# Nanobody substitutions against Glutaredoxin 2 from Caballeronia glebae

Glutaredoxin 2 target: MTSVSGAPFVLYGRAWCHLCGDMRAELEPIAARHGLGVEWIDIDEDPLLEARYDERVPVLTLDGVELCQYRLDARAVHAALGARRP

Starting nanobody, numbered sequentially: QVQLVESGGGPVEAGGSLRLSCAASGRTDDILLMAWFRQAPGKEREFLSVLFFDTGSTSIADSVKGRFTMSRDPAKITVYLQMNGLKPEDTAVYYCAALNRIFIPRHMRAEDLDDWGQGTQVTVSS

The two are predicted to dock like this:
Amino acid sequence: MTSVSGAPFVLYGRAWCHLCGDMRAELEPIAARHGLGVEWIDIDEDPLLEARYDERVPVLTLDGVELCQYRLDARAVHAALGARRP
Amino acid sequence: QVQLVESGGGPVEAGGSLRLSCAASGRTDDILLMAWFRQAPGKEREFLSVLFFDTGSTSIADSVKGRFTMSRDPAKITVYLQMNGLKPEDTAVYYCAALNRIFIPRHMRAEDLDDWGQGTQVTVSS
């Protein structure tokens, strides 16, 4: 999956994380359908990101708002997309 | 912005304890986190602990887990670092920092933090 710097979706995860791969795969078709990119961030790159998201990854945000963790919550994602207006 | 003032540092013998305080004043309404760092001479700044105000959660770096704990004053924007079992290698300047944001930023590196205190010296003698 291509990480898009500055994208509206941010997926926080770790390199060796099966649930992170699962969430990423489920999110991609939804994000693509709405023309939105996804930025992947490895929380081990920053101590404060690790402190915030350790034991919670994967964590998905849209426009800085946390939507779900561990597994994709499609209802939360679609609700957030609906509230998002150009 | 936010003004941060650390206090409570000083000399202490190995095995001793100190409690550092960091008082925040000014525009404190949107503080997302307050954190403790330290920097020994010639070394890079080291993350120690953080409190996230949106969740109330705290985290402590593995290097000091079991010896240091972070807490807050329930009535005001003040955080504490309780340091027990101090060792000579804990000698450093200890800094308080804050991030003041309405929305969760995608990155939270030390250089992304808005406000820093001037630091308080902790010197642990053998």

Every structure and binding outcome described here was computed, not measured.

## p.Ser57Gly/p.Pro105Thr/p.Arg106Pro

This candidate was predicted to bind far more weakly than the starting design. In CDR3, Arg106 had packed against target Gly6, Val10 and Ile41, hydrogen-bonded to Ala7 and Tyr12, and formed a salt bridge with Glu39. Proline kept only the backbone bond to Tyr12, and the pose shifted. Binder positions 57 and 105 had made little or no contact, so losing the long, charged arginine was the likeliest cause.

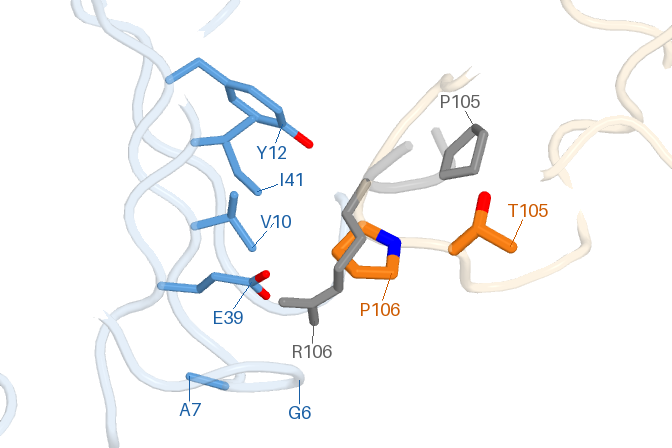
p.Arg106Pro/p.Pro105Thr near target Tyr12, Glu39 and Ile41, with old side chains gray, new ones orange and target residues blue. In every panel, a dashed line is a polar contact in that particular model; the text counts only contacts that most of the models share.

## p.Asp54Gly/p.Arg106Met

Predicted binding was again much weaker, and no reliable pose emerged. The pair removed the charges behind both salt bridges: CDR2 Asp54 to target Arg52, and binder Arg106 to target Glu39. Methionine offers length but cannot pair with a carboxylate.

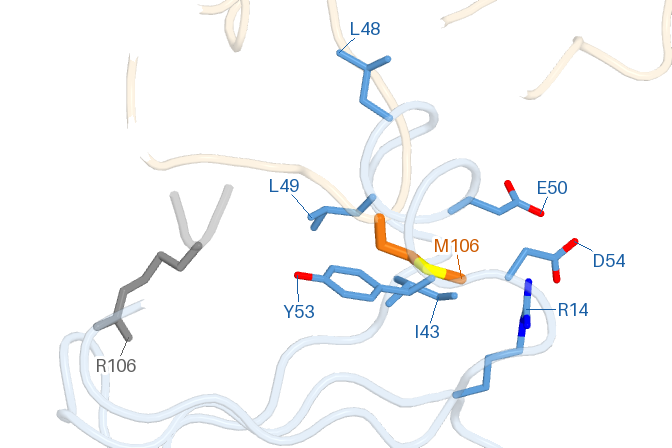
p.Arg106Met overlaid on the starting pose, near target Leu49, Glu50 and Tyr53.

## p.Val50Gly/p.Phe52Leu

These CDR2 substitutions were predicted to weaken binding sharply and left the placement uncertain. Val50 had rested on target Leu48, and Phe52 on Ala51 and Arg52. Shrinking both probably left that helical surface poorly covered.

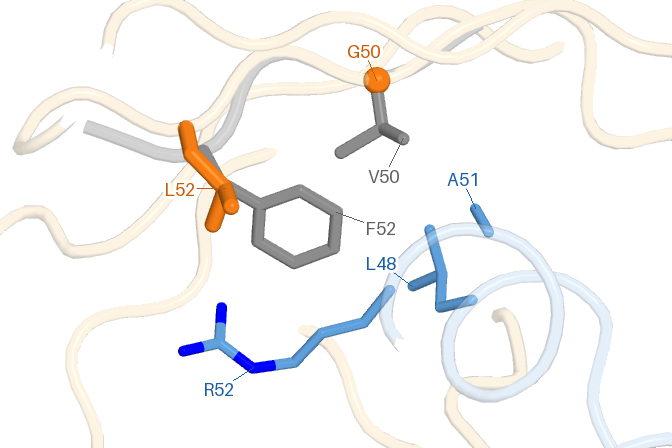
p.Phe52Leu/p.Val50Gly overlaid on the starting pose, near target Leu48, Ala51 and Arg52.

## p.Ile104Val/p.Leu113Phe

The candidate was expected to bind far more weakly and lacked a dependable pose. In CDR3, Ile104 had lain against target Arg52, and Leu113 against Leu48. Valine might have loosened the first contact, or a rigid ring crowded the second.

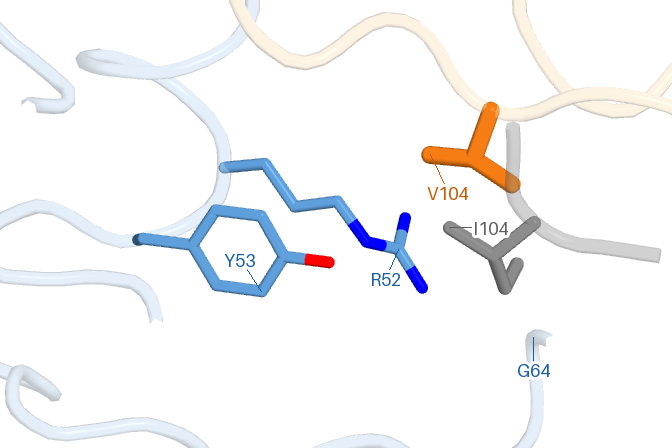
p.Ile104Val overlaid on the starting pose, near target Arg52 and Tyr53.

## p.Leu32Glu/p.Phe52Gln/p.His107Arg

Much weaker binding was predicted for this combination. It formed new salt bridges, from CDR1 Glu32 to target Arg52 and from CDR3 Arg107 to target Glu39. However, Gln52 only grazed the surface that phenylalanine had covered, binder Asp54 lost its bridge to Arg52, and binder Arg106 left Ile41. The added charge pairs apparently could not offset those losses.

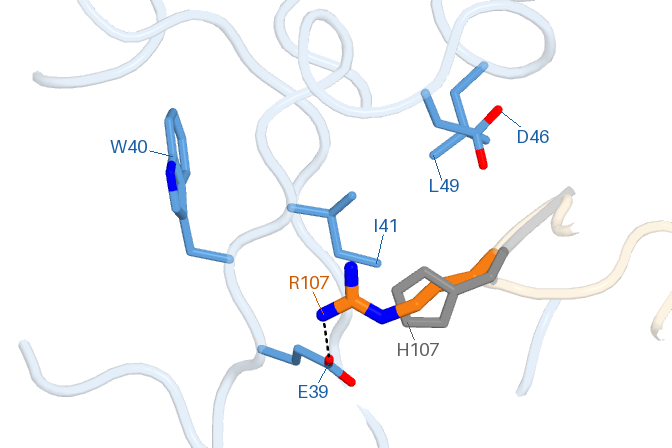
p.His107Arg near target Glu39, Ile41 and Asp46.

## p.Asp54Leu/p.Arg106Ser/p.Arg109Val

Modelled binding was far weaker, with no trustworthy pose. Neither leucine nor serine could supply the original salt bridges to target Arg52 and Glu39. Valine also replaced a CDR3 arginine that had packed against target Asp46, so the individual costs were inseparable.

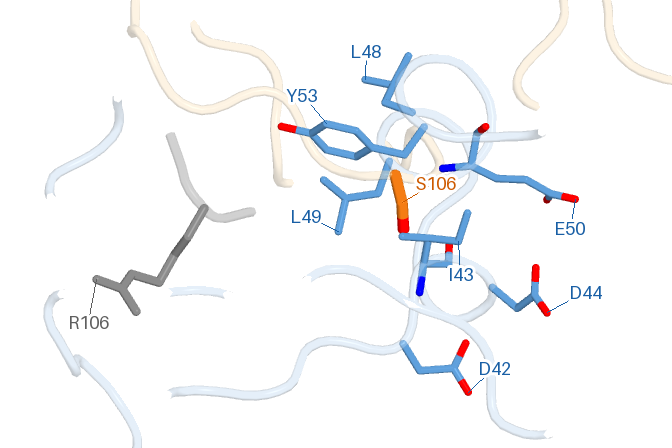
p.Arg106Ser overlaid on the starting pose, near target Ile43, Leu49 and Glu50.

## p.Pro105Ala/p.Leu113Trp

This CDR3 pair was also predicted to bind much more weakly and could not be placed reliably. Pro105 had only brushed target Tyr12 but may have stiffened the loop. Tryptophan, like phenylalanine earlier, may have been too bulky beside target Leu48.

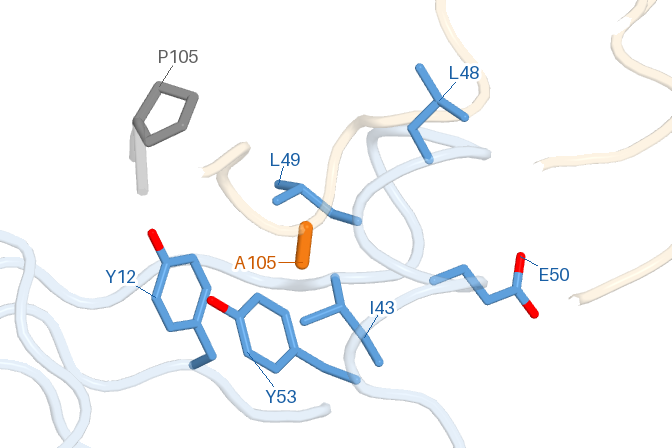
p.Pro105Ala overlaid on the starting pose, near target Tyr12 and Ile43.

## p.Asp54Asn/p.Ser59Thr

Predicted affinity fell steeply, and the pose was uncertain. Asparagine preserved the shape of binder Asp54 but not the charge that paired with target Arg52. Threonine added a methyl group where CDR2 Ser59 had met target Ala51. Either could have been responsible.

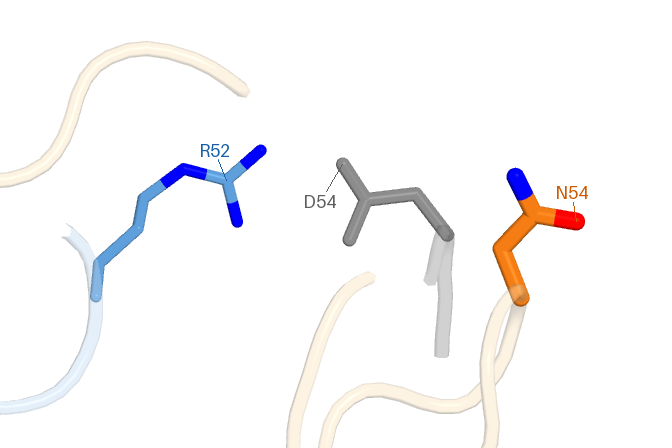
p.Asp54Asn overlaid on the starting pose, near target Arg52.

## p.Leu32Pro/p.Arg109Lys

The prediction was for far weaker binding, without a dependable pose. The contacts explained little: binder Leu32 had scarcely reached target Arg52, and lysine retained the positive charge that had sat beside target Asp46. Proline may have distorted CDR1.

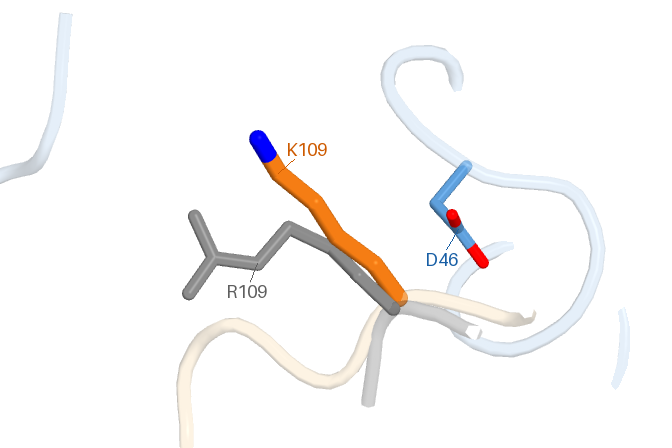
p.Arg109Lys near target Asp46.

## p.Ser59Gly/p.Ile104Val/p.Met108Ile

This candidate was predicted to bind more tightly and became the working design. In CDR3, Ile108 kept methionine's packing on target Leu48 and Leu49 but gave up Arg52, which Val104 still contacted. Gly59 largely withdrew from target Ala51, and binder His107 gained a hydrogen bond to Glu39.

Compact, branched side chains may have seated the loop better, although no substitution was isolated. The tolerance of Val104 here pointed to Phe113 as the likelier problem in their earlier pairing.

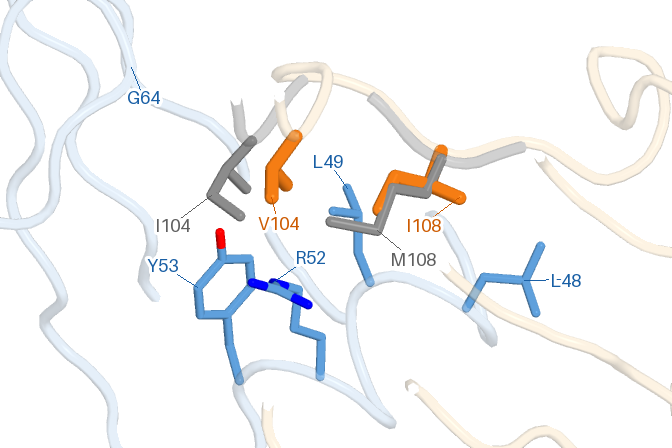
p.Met108Ile/p.Ile104Val near target Leu48, Leu49 and Arg52.

## p.Asp54His/p.Ser57Asp/p.Arg106Phe

Against the new working design, predicted binding was far weaker and no reliable pose was found. Both salt-bridging side chains were gone, and phenylalanine could not reproduce arginine's polar contacts. An aspartate at CDR2 position 57, where serine had skimmed target Ala51 and Arg52, did not rescue the candidate.

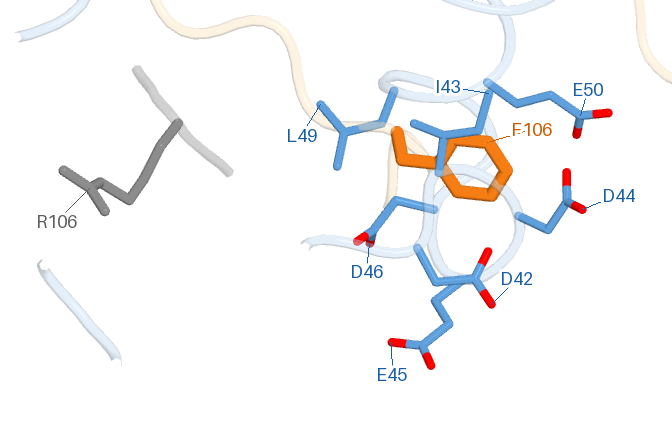
p.Arg106Phe overlaid on the working design's pose, near target Asp44, Glu45 and Asp46.

## p.Asp54Tyr/p.Val104Ile/p.Ile108Pro

These substitutions were expected to weaken binding greatly and gave no settled placement. Ile104 merely restored the starting residue, so suspicion fell on the others. Tyrosine removed the charge facing target Arg52, while proline constrained the backbone where isoleucine had covered target Leu48 and Leu49.

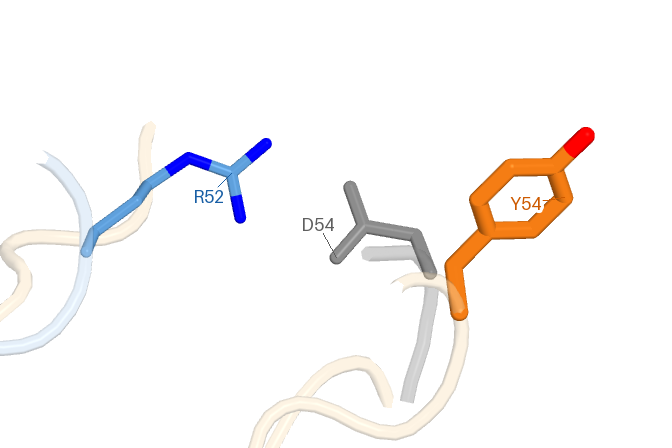
p.Asp54Tyr overlaid on the working design's pose, near target Arg52.

## p.Ala35Leu/p.Phe52Pro/p.Ser57Arg

Much weaker binding was predicted, with an uncertain pose. Proline removed the aromatic ring lying on target Ala51 and Arg52 and may have bent CDR2. Leucine enlarged a CDR1 residue that had just reached target Leu48. Any effect of Arg57 was obscured by these accompanying changes.

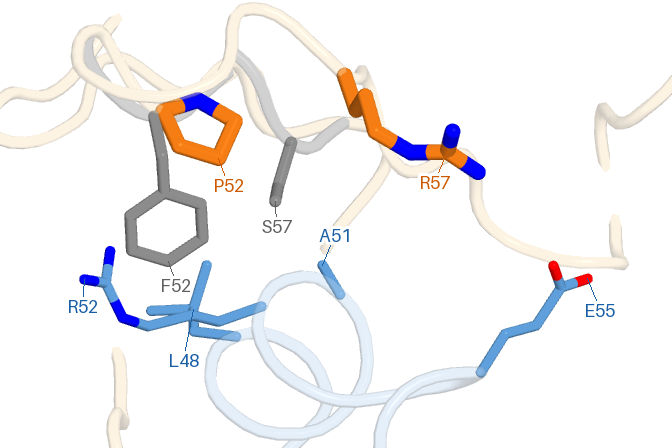
p.Ser57Arg/p.Phe52Pro overlaid on the working design's pose, near target Ala51, Arg52 and Glu55.

## p.Ser57Lys/p.Ala110Ser

Tighter binding was predicted, and this pair was carried into the working design. Both positions had been marginal contacts. In CDR2, Lys57 now hydrogen-bonded to the backbone of target Ala51 and packed along Arg52. In CDR3, Ser110 bonded to the target's loop residue Asp46 through both backbone and side chain. Binder His107 also gained a hydrogen bond to Glu45. The likely benefit was new polar contacts that displaced none of the main anchors.

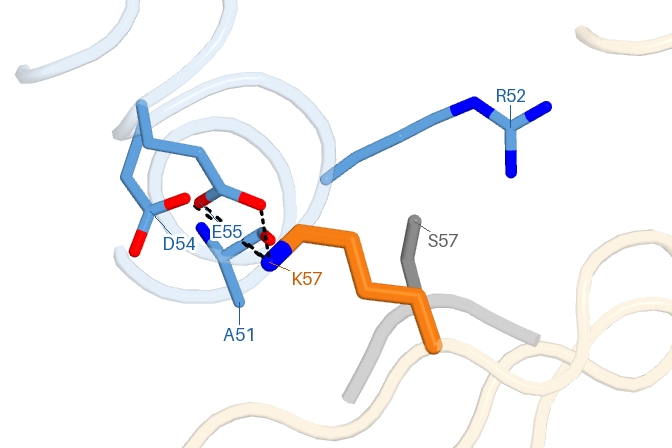
p.Ser57Lys near target Ala51, Arg52 and Glu55.

## p.Arg109Val/p.Ser110Tyr

This candidate was predicted to bind far more weakly than the updated working design. Tyr110 made no stable contact, forfeiting serine's bonds to target Asp46, and binder His107 lost Glu45. Position 109 touched the target only lightly before and after, so the oversized tyrosine seemed the likelier cause, though removing a positive charge near acidic residues may have contributed.

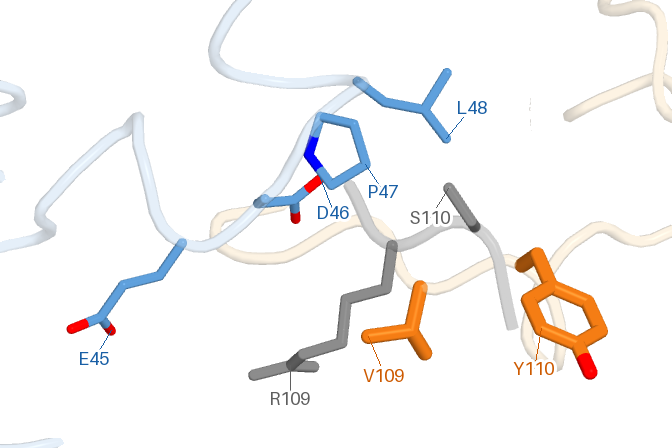
p.Ser110Tyr/p.Arg109Val near target Glu45, Asp46 and Leu48.

## p.Val50Phe/p.Arg109Tyr

Predicted binding weakened greatly, and no credible pose remained. Phenylalanine may have overfilled the space where binder Val50 met target Leu48, while tyrosine removed the positive charge beside target Glu45 and Asp46.

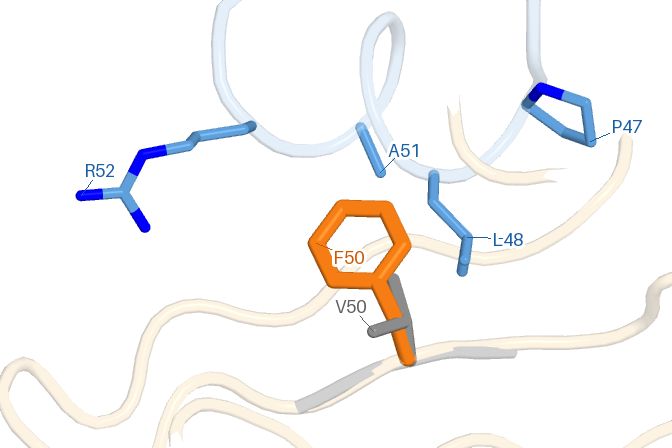
p.Val50Phe overlaid on the working design's pose, near target Pro47, Leu48 and Ala51.

## The resulting design and what the predictions favored

The best design carried p.Ser57Lys/p.Ser59Gly/p.Ile104Val/p.Met108Ile/p.Ala110Ser. It was predicted to bind far more tightly than the starting nanobody, with a confidently modelled interface.

Final sequence: QVQLVESGGGPVEAGGSLRLSCAASGRTDDILLMAWFRQAPGKEREFLSVLFFDTGKTGIADSVKGRFTMSRDPAKITVYLQMNGLKPEDTAVYYCAALNRIFVPRHIRSEDLDDWGQGTQVTVSS

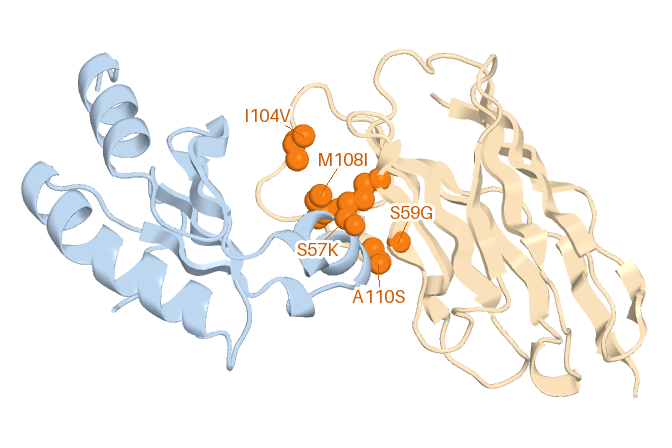
The final complex, with the target pale blue, the binder pale orange and side chains that differ from the start as orange spheres.

The predictions favored close hydrophobic packing on the target's helical Pro47, Leu48 and Leu49, supplied by framework Phe47 together with Val50, Ile108 and Leu113. Beside this patch, target Arg52 was best served by the binder's aromatic Phe52, acidic Asp54, compact Val104 and long Lys57.

On the target's strands, the models favored Arg106 reaching across Val10 and Ile41 to Glu39, with its backbone bonded to Tyr12. Binder His107 and the small, polar Ser110 added hydrogen bonds to target Glu39, Glu45 and Asp46.

Every candidate that replaced binder Phe52, Asp54, Arg106 or Arg109, put an aromatic residue at 50, 110 or 113, or introduced a proline was predicted to bind much more weakly. Because substitutions always came in groups, these are patterns to avoid rather than established single-residue effects.